The target was Repressor protein C2.

Target sequence: MTELFRRIMQKKIESRLEWNEIASNGGIKISSWMTGIPTSNPSDDDIRKIAPVLGTTYEWLKYGK

Starting minibinder sequence: SDDVAERLLLAAYRIFERRAYEVLDEIAESDEERRRLLLELLIRFSIGMGAAQAGALGEGEFDEERFERSLREVNRRAAADLEELRRRR

Predicted structure:
Amino acid sequence: MTELFRRIMQKKIESRLEWNEIASNGGIKISSWMTGIPTSNPSDDDIRKIAPVLGTTYEWLKYGK
Amino acid sequence: SDDVAERLLLAAYRIFERRAYEVLDEIAESDEERRRLLLELLIRFSIGMGAAQAGALGEGEFDEERFERSLREVNRRAAADLEELRRRR
């Protein structure tokens, strides 16, 4: 599990969001990375689209800042 | 095939997630414990889902029925574990 995915999971849990809500509100497909396999990561476009859904920023998700 | 896999995976997650959030809201003694336990549960669930997904892609043709059966089996086991956790608390 990457740090990026871990931070996504943390915000998901804090926000009480389901993956289908994240995909729907973000307007993206997520099945390629949603299981947390380390060789699969969300694209920068995915991160930018889900950050506001998760109540956070691209910078927080990507870099921990 | 991609759209079918996405739909099936999201549906399977939704079933488990909704119940997991409900159960942990009922039984967790603090928000920290709730978040910690949910993370553990969702990671275990995701390992099972990832294995089902990899199994479905490791054969030549995508077998939707086999994939769906694998997802249901992961859900069944995870739901049973979750209900046991609820009963213990």

No experiments stand behind these structures or binding outcomes; all are computed predictions.

## Trial 1: positions 6 and 34

With glutamine in place of Glu6 and phenylalanine in place of Arg34, the binder was predicted to engage the target far worse than the starting design, the initial reference. Phe34 removed a like-charge pairing with target Arg16, but Gln6 lost the hydrogen bonds to target Ser31 and the packing against target Lys29. The pose shifted, suggesting that Glu6 had helped anchor the binder's first helix.

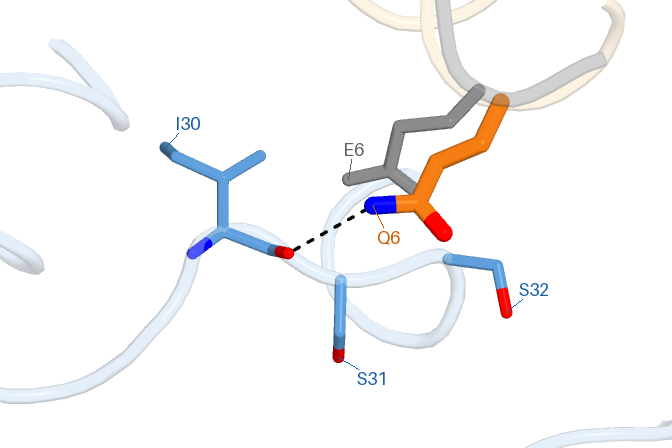
Glutamine (orange) in place of binder Glu6 (gray), with target Ile30, Ser31 and Ser32 (blue). Here and below, any dashes link polar atoms that lie close in one sampled model; the text follows the consensus of the predictions, so the two can differ.

## Trial 2: positions 17 and 46

Glutamine in place of Glu17 and asparagine in place of Ser46 rendered predicted binding far weaker than the reference's. No reliable pose emerged. Ser46 had only grazed the target, whereas Glu17 had formed a salt bridge with target Lys12 and a hydrogen bond to the backbone of target Trp19, making the lost charge the likelier cause.

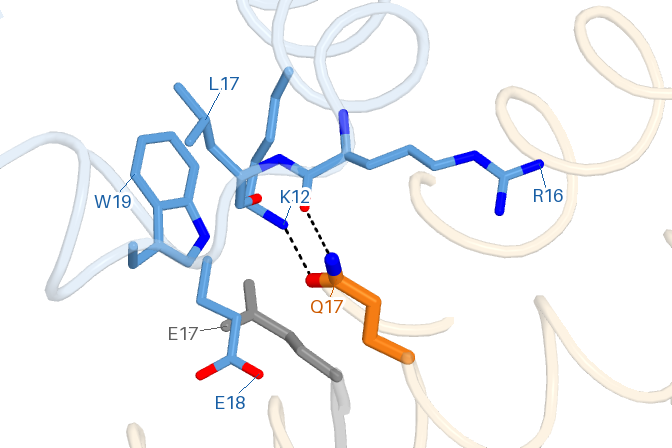
Glutamine in place of Glu17, with target Lys12, Glu18 and Trp19.

## Trial 3: positions 10, 39, 42 and 53

Introducing asparagine in place of Leu10, threonine in place of Leu39, methionine in place of Leu42 and isoleucine in place of Gln53 gave far looser modelled binding. Leu10 had rested against target Trp19, Asn20, Ala23 and Ile30; polar Asn10 made only glancing contact. On the second helix, positions 39 and 42 both lost target Ile13. Reduced hydrophobic packing probably contributed.

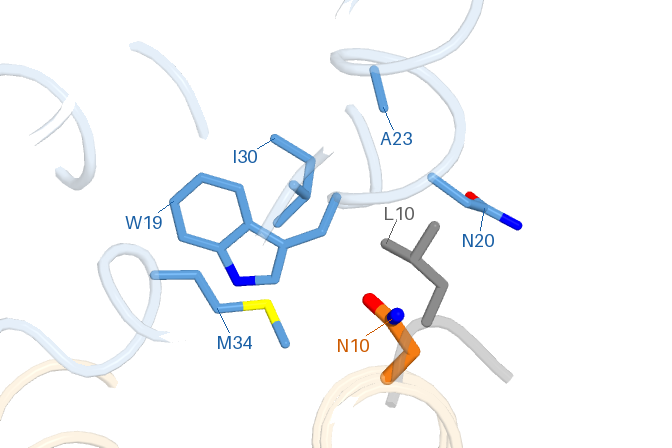
Asparagine in place of Leu10, with target Trp19, Asn20, Ala23, Ile30 and Met34.

## Trial 4: positions 17 and 18

The variant with leucine in place of Glu17 and methionine in place of Arg18 was expected to bind far more weakly than the reference. Its placement was uncertain, but neither uncharged side chain could have kept the original salt bridges, to target Lys12 and Glu18 respectively.

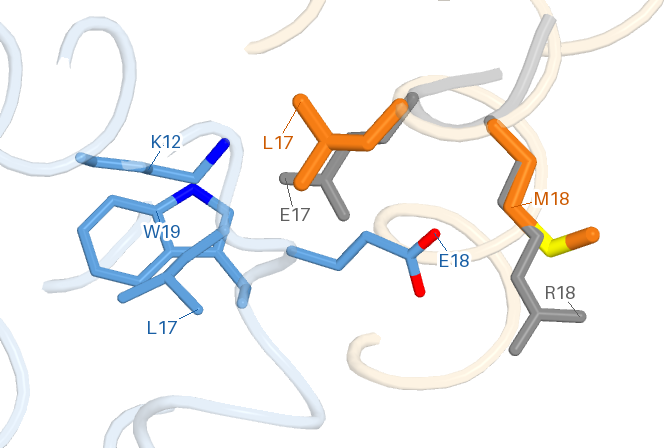
Leucine and methionine in place of Glu17 and Arg18, overlaid on the reference pose with target Lys12 and Glu18.

## Trial 5: positions 13 and 17

With alanine in place of Tyr13 and valine in place of Glu17, predicted engagement was far worse than the reference's. No dependable structure resulted. Alanine offered less surface to target Trp19 and Met34, and valine could not pair with target Lys12; the two effects could not be separated.

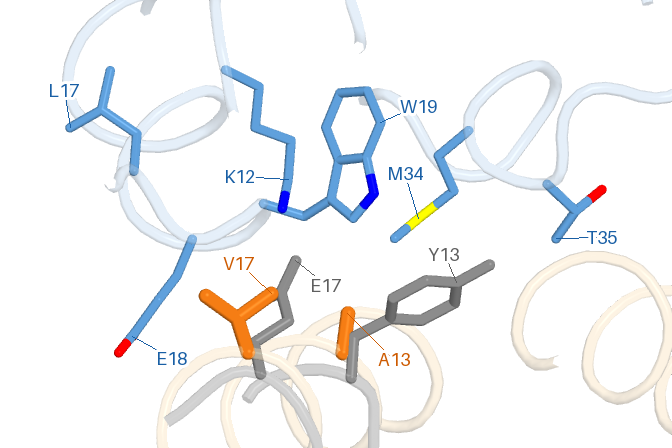
Alanine and valine in place of Tyr13 and Glu17, overlaid on the reference pose with target Lys12, Trp19 and Met34.

## Trial 6: positions 14, 38, 43 and 50

Isoleucine in place of Arg14, alanine in place of Leu38, tyrosine in place of Ile43 and alanine in place of Gly50 left the binder far less potent than the reference in the predictions. The pose was unresolved. Leu38 had contacted target Ile13 and Ile43 target Met1, so shrinking one and enlarging the other may have spoiled the second helix's fit.

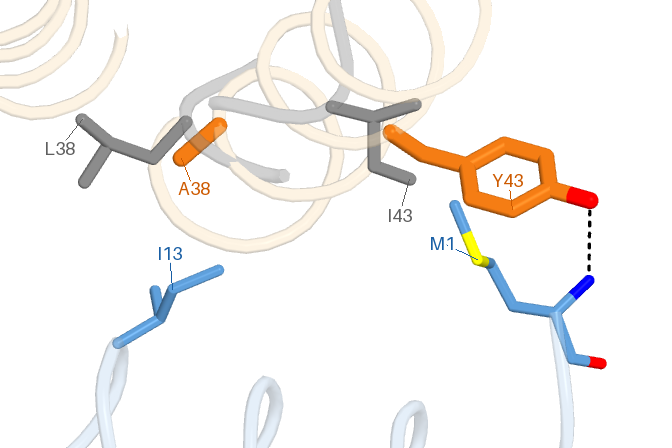
Alanine and tyrosine in place of Leu38 and Ile43, with target Met1 and Ile13.

## Trial 7: positions 9, 17, 43 and 46

Introducing valine in place of Leu9, isoleucine in place of Glu17, valine in place of Ile43 and tyrosine in place of Ser46 greatly loosened computed binding. The binder could not be placed reliably. Possible causes included the lost charge at 17 and the shortening of side chains that had met target Ser31, Met34 and Met1.

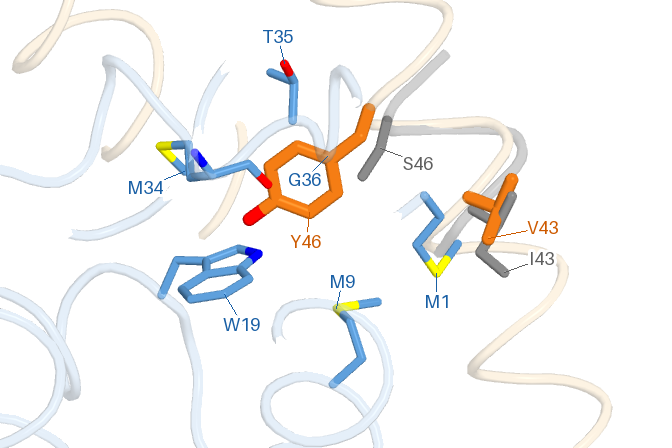
Valine and tyrosine in place of Ile43 and Ser46, overlaid on the reference pose with target Met1, Met9 and Met34.

## Trial 8: positions 3 and 17

The variant with glutamate in place of Asp3 and alanine in place of Glu17 showed far weaker predicted binding than the reference. The salt bridges to target Lys29 and Lys12 disappeared and the binder shifted, consistent with these pairs holding the first helix in register.

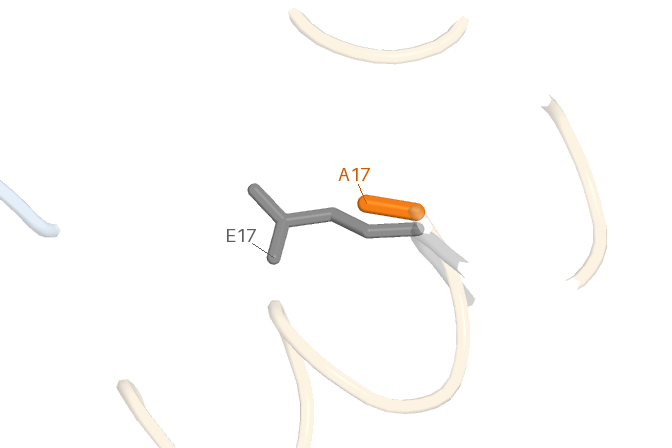
Alanine in place of Glu17, with no target residue near enough to draw.

## Trial 9: positions 6 and 9

With phenylalanine in place of Glu6 and tyrosine in place of Leu9, modelled engagement was worse than the reference's. Phe6 lay against target Ile30 and Ser31 without glutamate's hydrogen bonds, while Tyr9 gave up target Ser31 and Met34. Aromatic bulk apparently did not compensate.

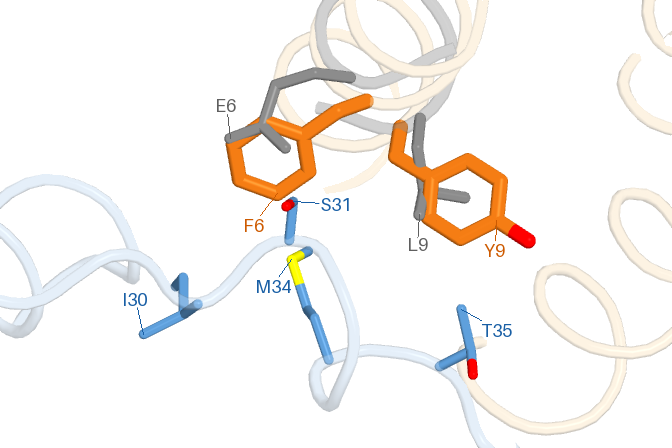
Phenylalanine and tyrosine in place of Glu6 and Leu9, with target Ile30, Ser31, Met34 and Thr35.

## Trial 10: positions 13 and 22

Threonine in place of Tyr13 and arginine in place of Glu22 rendered predicted binding stronger, and this design became the reference. The smaller Thr13 still reached target Trp19 and Met34, so an aromatic ring appeared unnecessary. Position 22 made no stable contact before or after, and binder Leu39 gained target Gln10. These contacts did not clearly explain the gain.

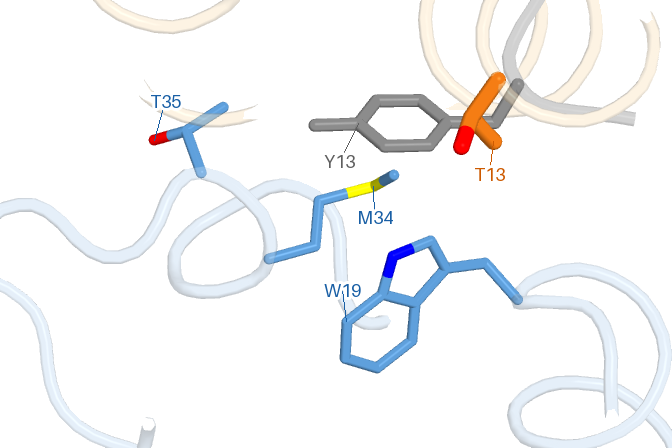
Threonine in place of Tyr13, with target Trp19, Met34 and Thr35.

## Trial 11: positions 18 and 25

Introducing alanine in place of Arg18 and leucine in place of Asp25 gave far looser computed binding than the new reference. No trustworthy pose was found. The original residues had formed salt bridges with Glu18 and Arg16 in a target loop, which suggested that this loop needed complementary charges.

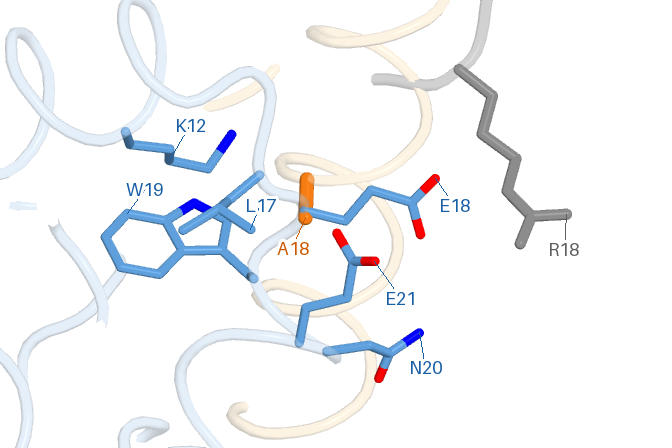
Alanine in place of Arg18, overlaid on the reference pose with target Glu18 and its neighbours.

## Trial 12: positions 3, 49, 50 and 53

The variant with tryptophan in place of Asp3, tyrosine in place of Met49 and leucine in place of both Gly50 and Gln53 was expected to bind far more weakly than the reference. Its orientation remained uncertain. Tryptophan could not keep the salt bridge to target Lys29, and added bulk may have crowded target Met34 and Thr35.

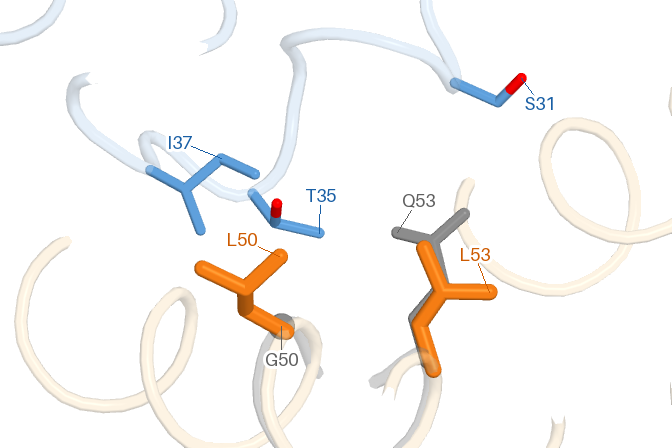
Leucine in place of Gly50 and Gln53, overlaid on the reference pose with target Ser31, Thr35 and Ile37.

## Trial 13: positions 11, 38, 42 and 53

With arginine in place of Ala11, phenylalanine in place of Leu38, glutamate in place of Leu42 and leucine in place of Gln53, the target was predicted to be engaged better, and this design became the reference. Glu42 gave up target Ile13 but kept target Met9, adding a salt bridge to target Lys12 and a hydrogen bond to target Trp19. Glutamate plausibly suited this mixed surface because its methylene groups can pack while its carboxylate reaches polar partners. Phe38 retained target Ile13, Leu53 settled against target Thr35, and Arg11 made no lasting contact. No change could be credited alone.

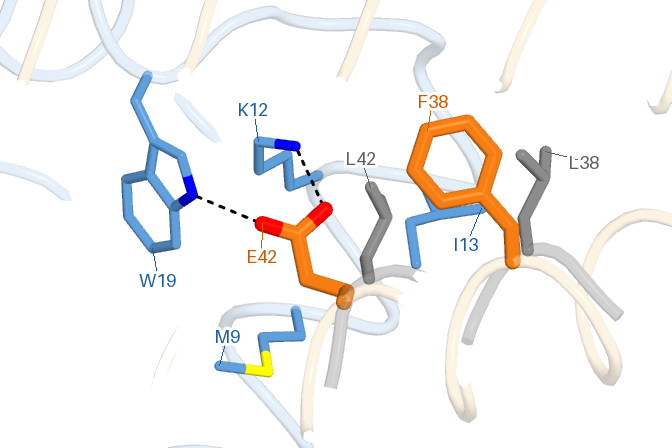
Phenylalanine and glutamate in place of Leu38 and Leu42, with target Met9, Lys12, Ile13 and Trp19.

## Trial 14: positions 2 and 17

Glutamate in place of Asp2 and valine in place of Glu17 rendered modelled binding far weaker than the reference's. No convincing pose remained. The change at position 2 was conservative and peripheral, so Glu17 probably still mattered, even with Glu42 also available to target Lys12.

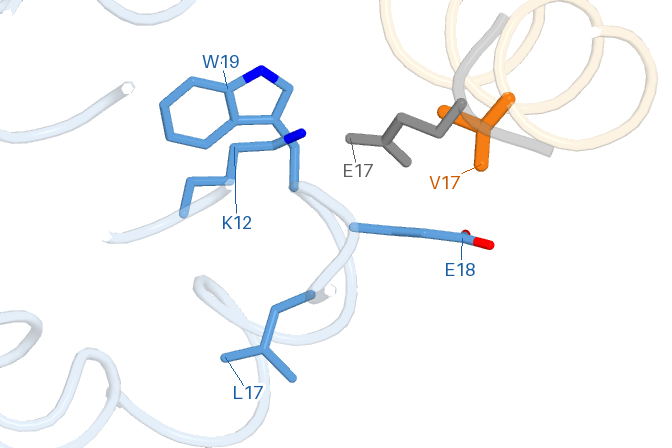
Valine in place of Glu17, with target Lys12, Leu17, Glu18 and Trp19.

## Trial 15: positions 21, 38, 42 and 49

Introducing arginine in place of Tyr21, methionine in place of Phe38, serine in place of Glu42 and alanine in place of Met49 greatly loosened predicted binding. Arg21 gained a salt bridge to target Glu18 but approached the like-charged target Arg16. Met38 kept target Ile13. Ser42 lost the links to target Lys12 and Trp19, and Ala49 lost target Met34, losses that probably outweighed the new pairing.

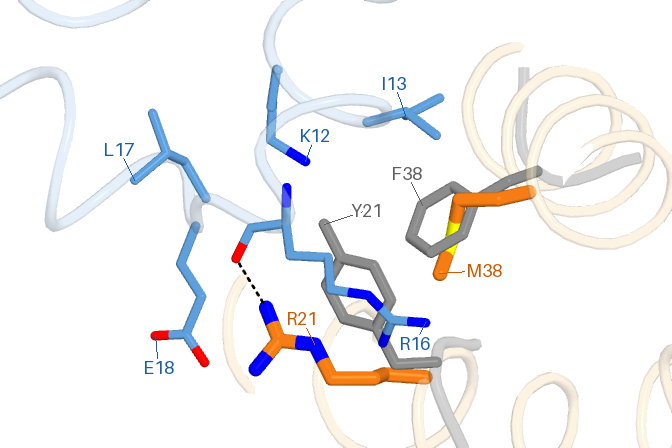
Arginine and methionine in place of Tyr21 and Phe38, with target Ile13, Arg16 and Glu18.

## Trial 16: positions 38 and 47

The variant with leucine in place of Phe38 and alanine in place of Ile47 was expected to bind more weakly than the reference. Leu38 still met target Ile13, while Ala47 lost a marginal contact with target Ile37. Binder Glu42 lost target Met9 and its hydrogen bond to target Trp19, suggesting an indirect cost.

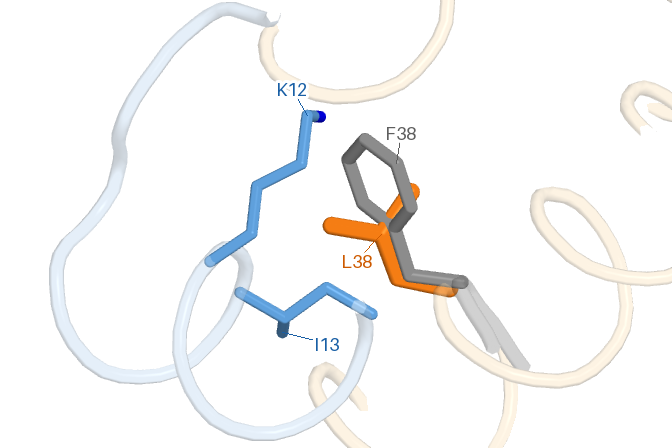
Leucine in place of Phe38, with target Lys12 and Ile13.

## The final design and the target's preferences

The best design came from trial 13 and was predicted to bind far better than the start, with a confidently modelled interface. It carried Thr13 and Arg22 from trial 10, plus Arg11, Phe38, Glu42 and Leu53.

Final sequence: SDDVAERLLLRATRIFERRAYRVLDEIAESDEERRRLFLELEIRFSIGMGAALAGALGEGEFDEERFERSLREVNRRAAADLEELRRRR

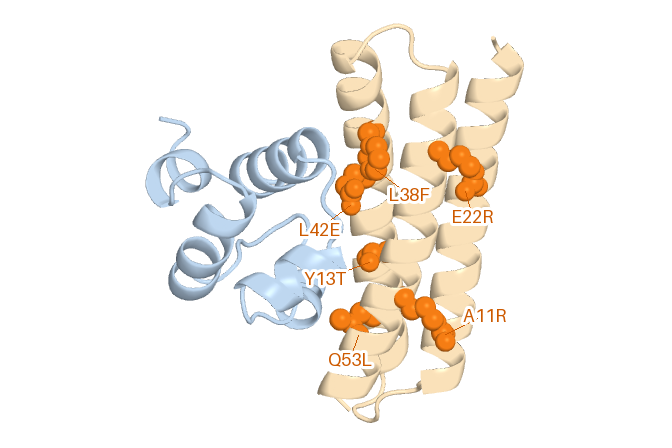
The final complex, with the target pale blue, the binder pale orange and changed side chains as orange spheres.

Because changes always came in groups, preferences at single positions remained inferences. On the binder's first helix, the predictions favored complementary charges: Asp3 for target Lys29, Glu17 for target Lys12, Arg14 and Arg18 for target Glu18, and Asp25 for target Arg16. They also favored Glu6 for hydrogen bonds to target Ile30 and Ser31, and leucines at 9 and 10 against target Met34, Trp19 and Ile30, with threonine sufficient at 13.

On the second helix, they favored hydrophobic Phe38, Leu39 and Ile43 over target Ile13, Met9 and Met1, and Met49 and Leu53 against target Met34 and Thr35, with glutamate at 42 linking target Lys12 and Trp19. They disfavored designs that removed the first helix's salt bridges or Glu6's hydrogen bonds, made position 10 polar, or enlarged Gly50. Most consistently, every design lacking Glu17 was predicted to bind far worse.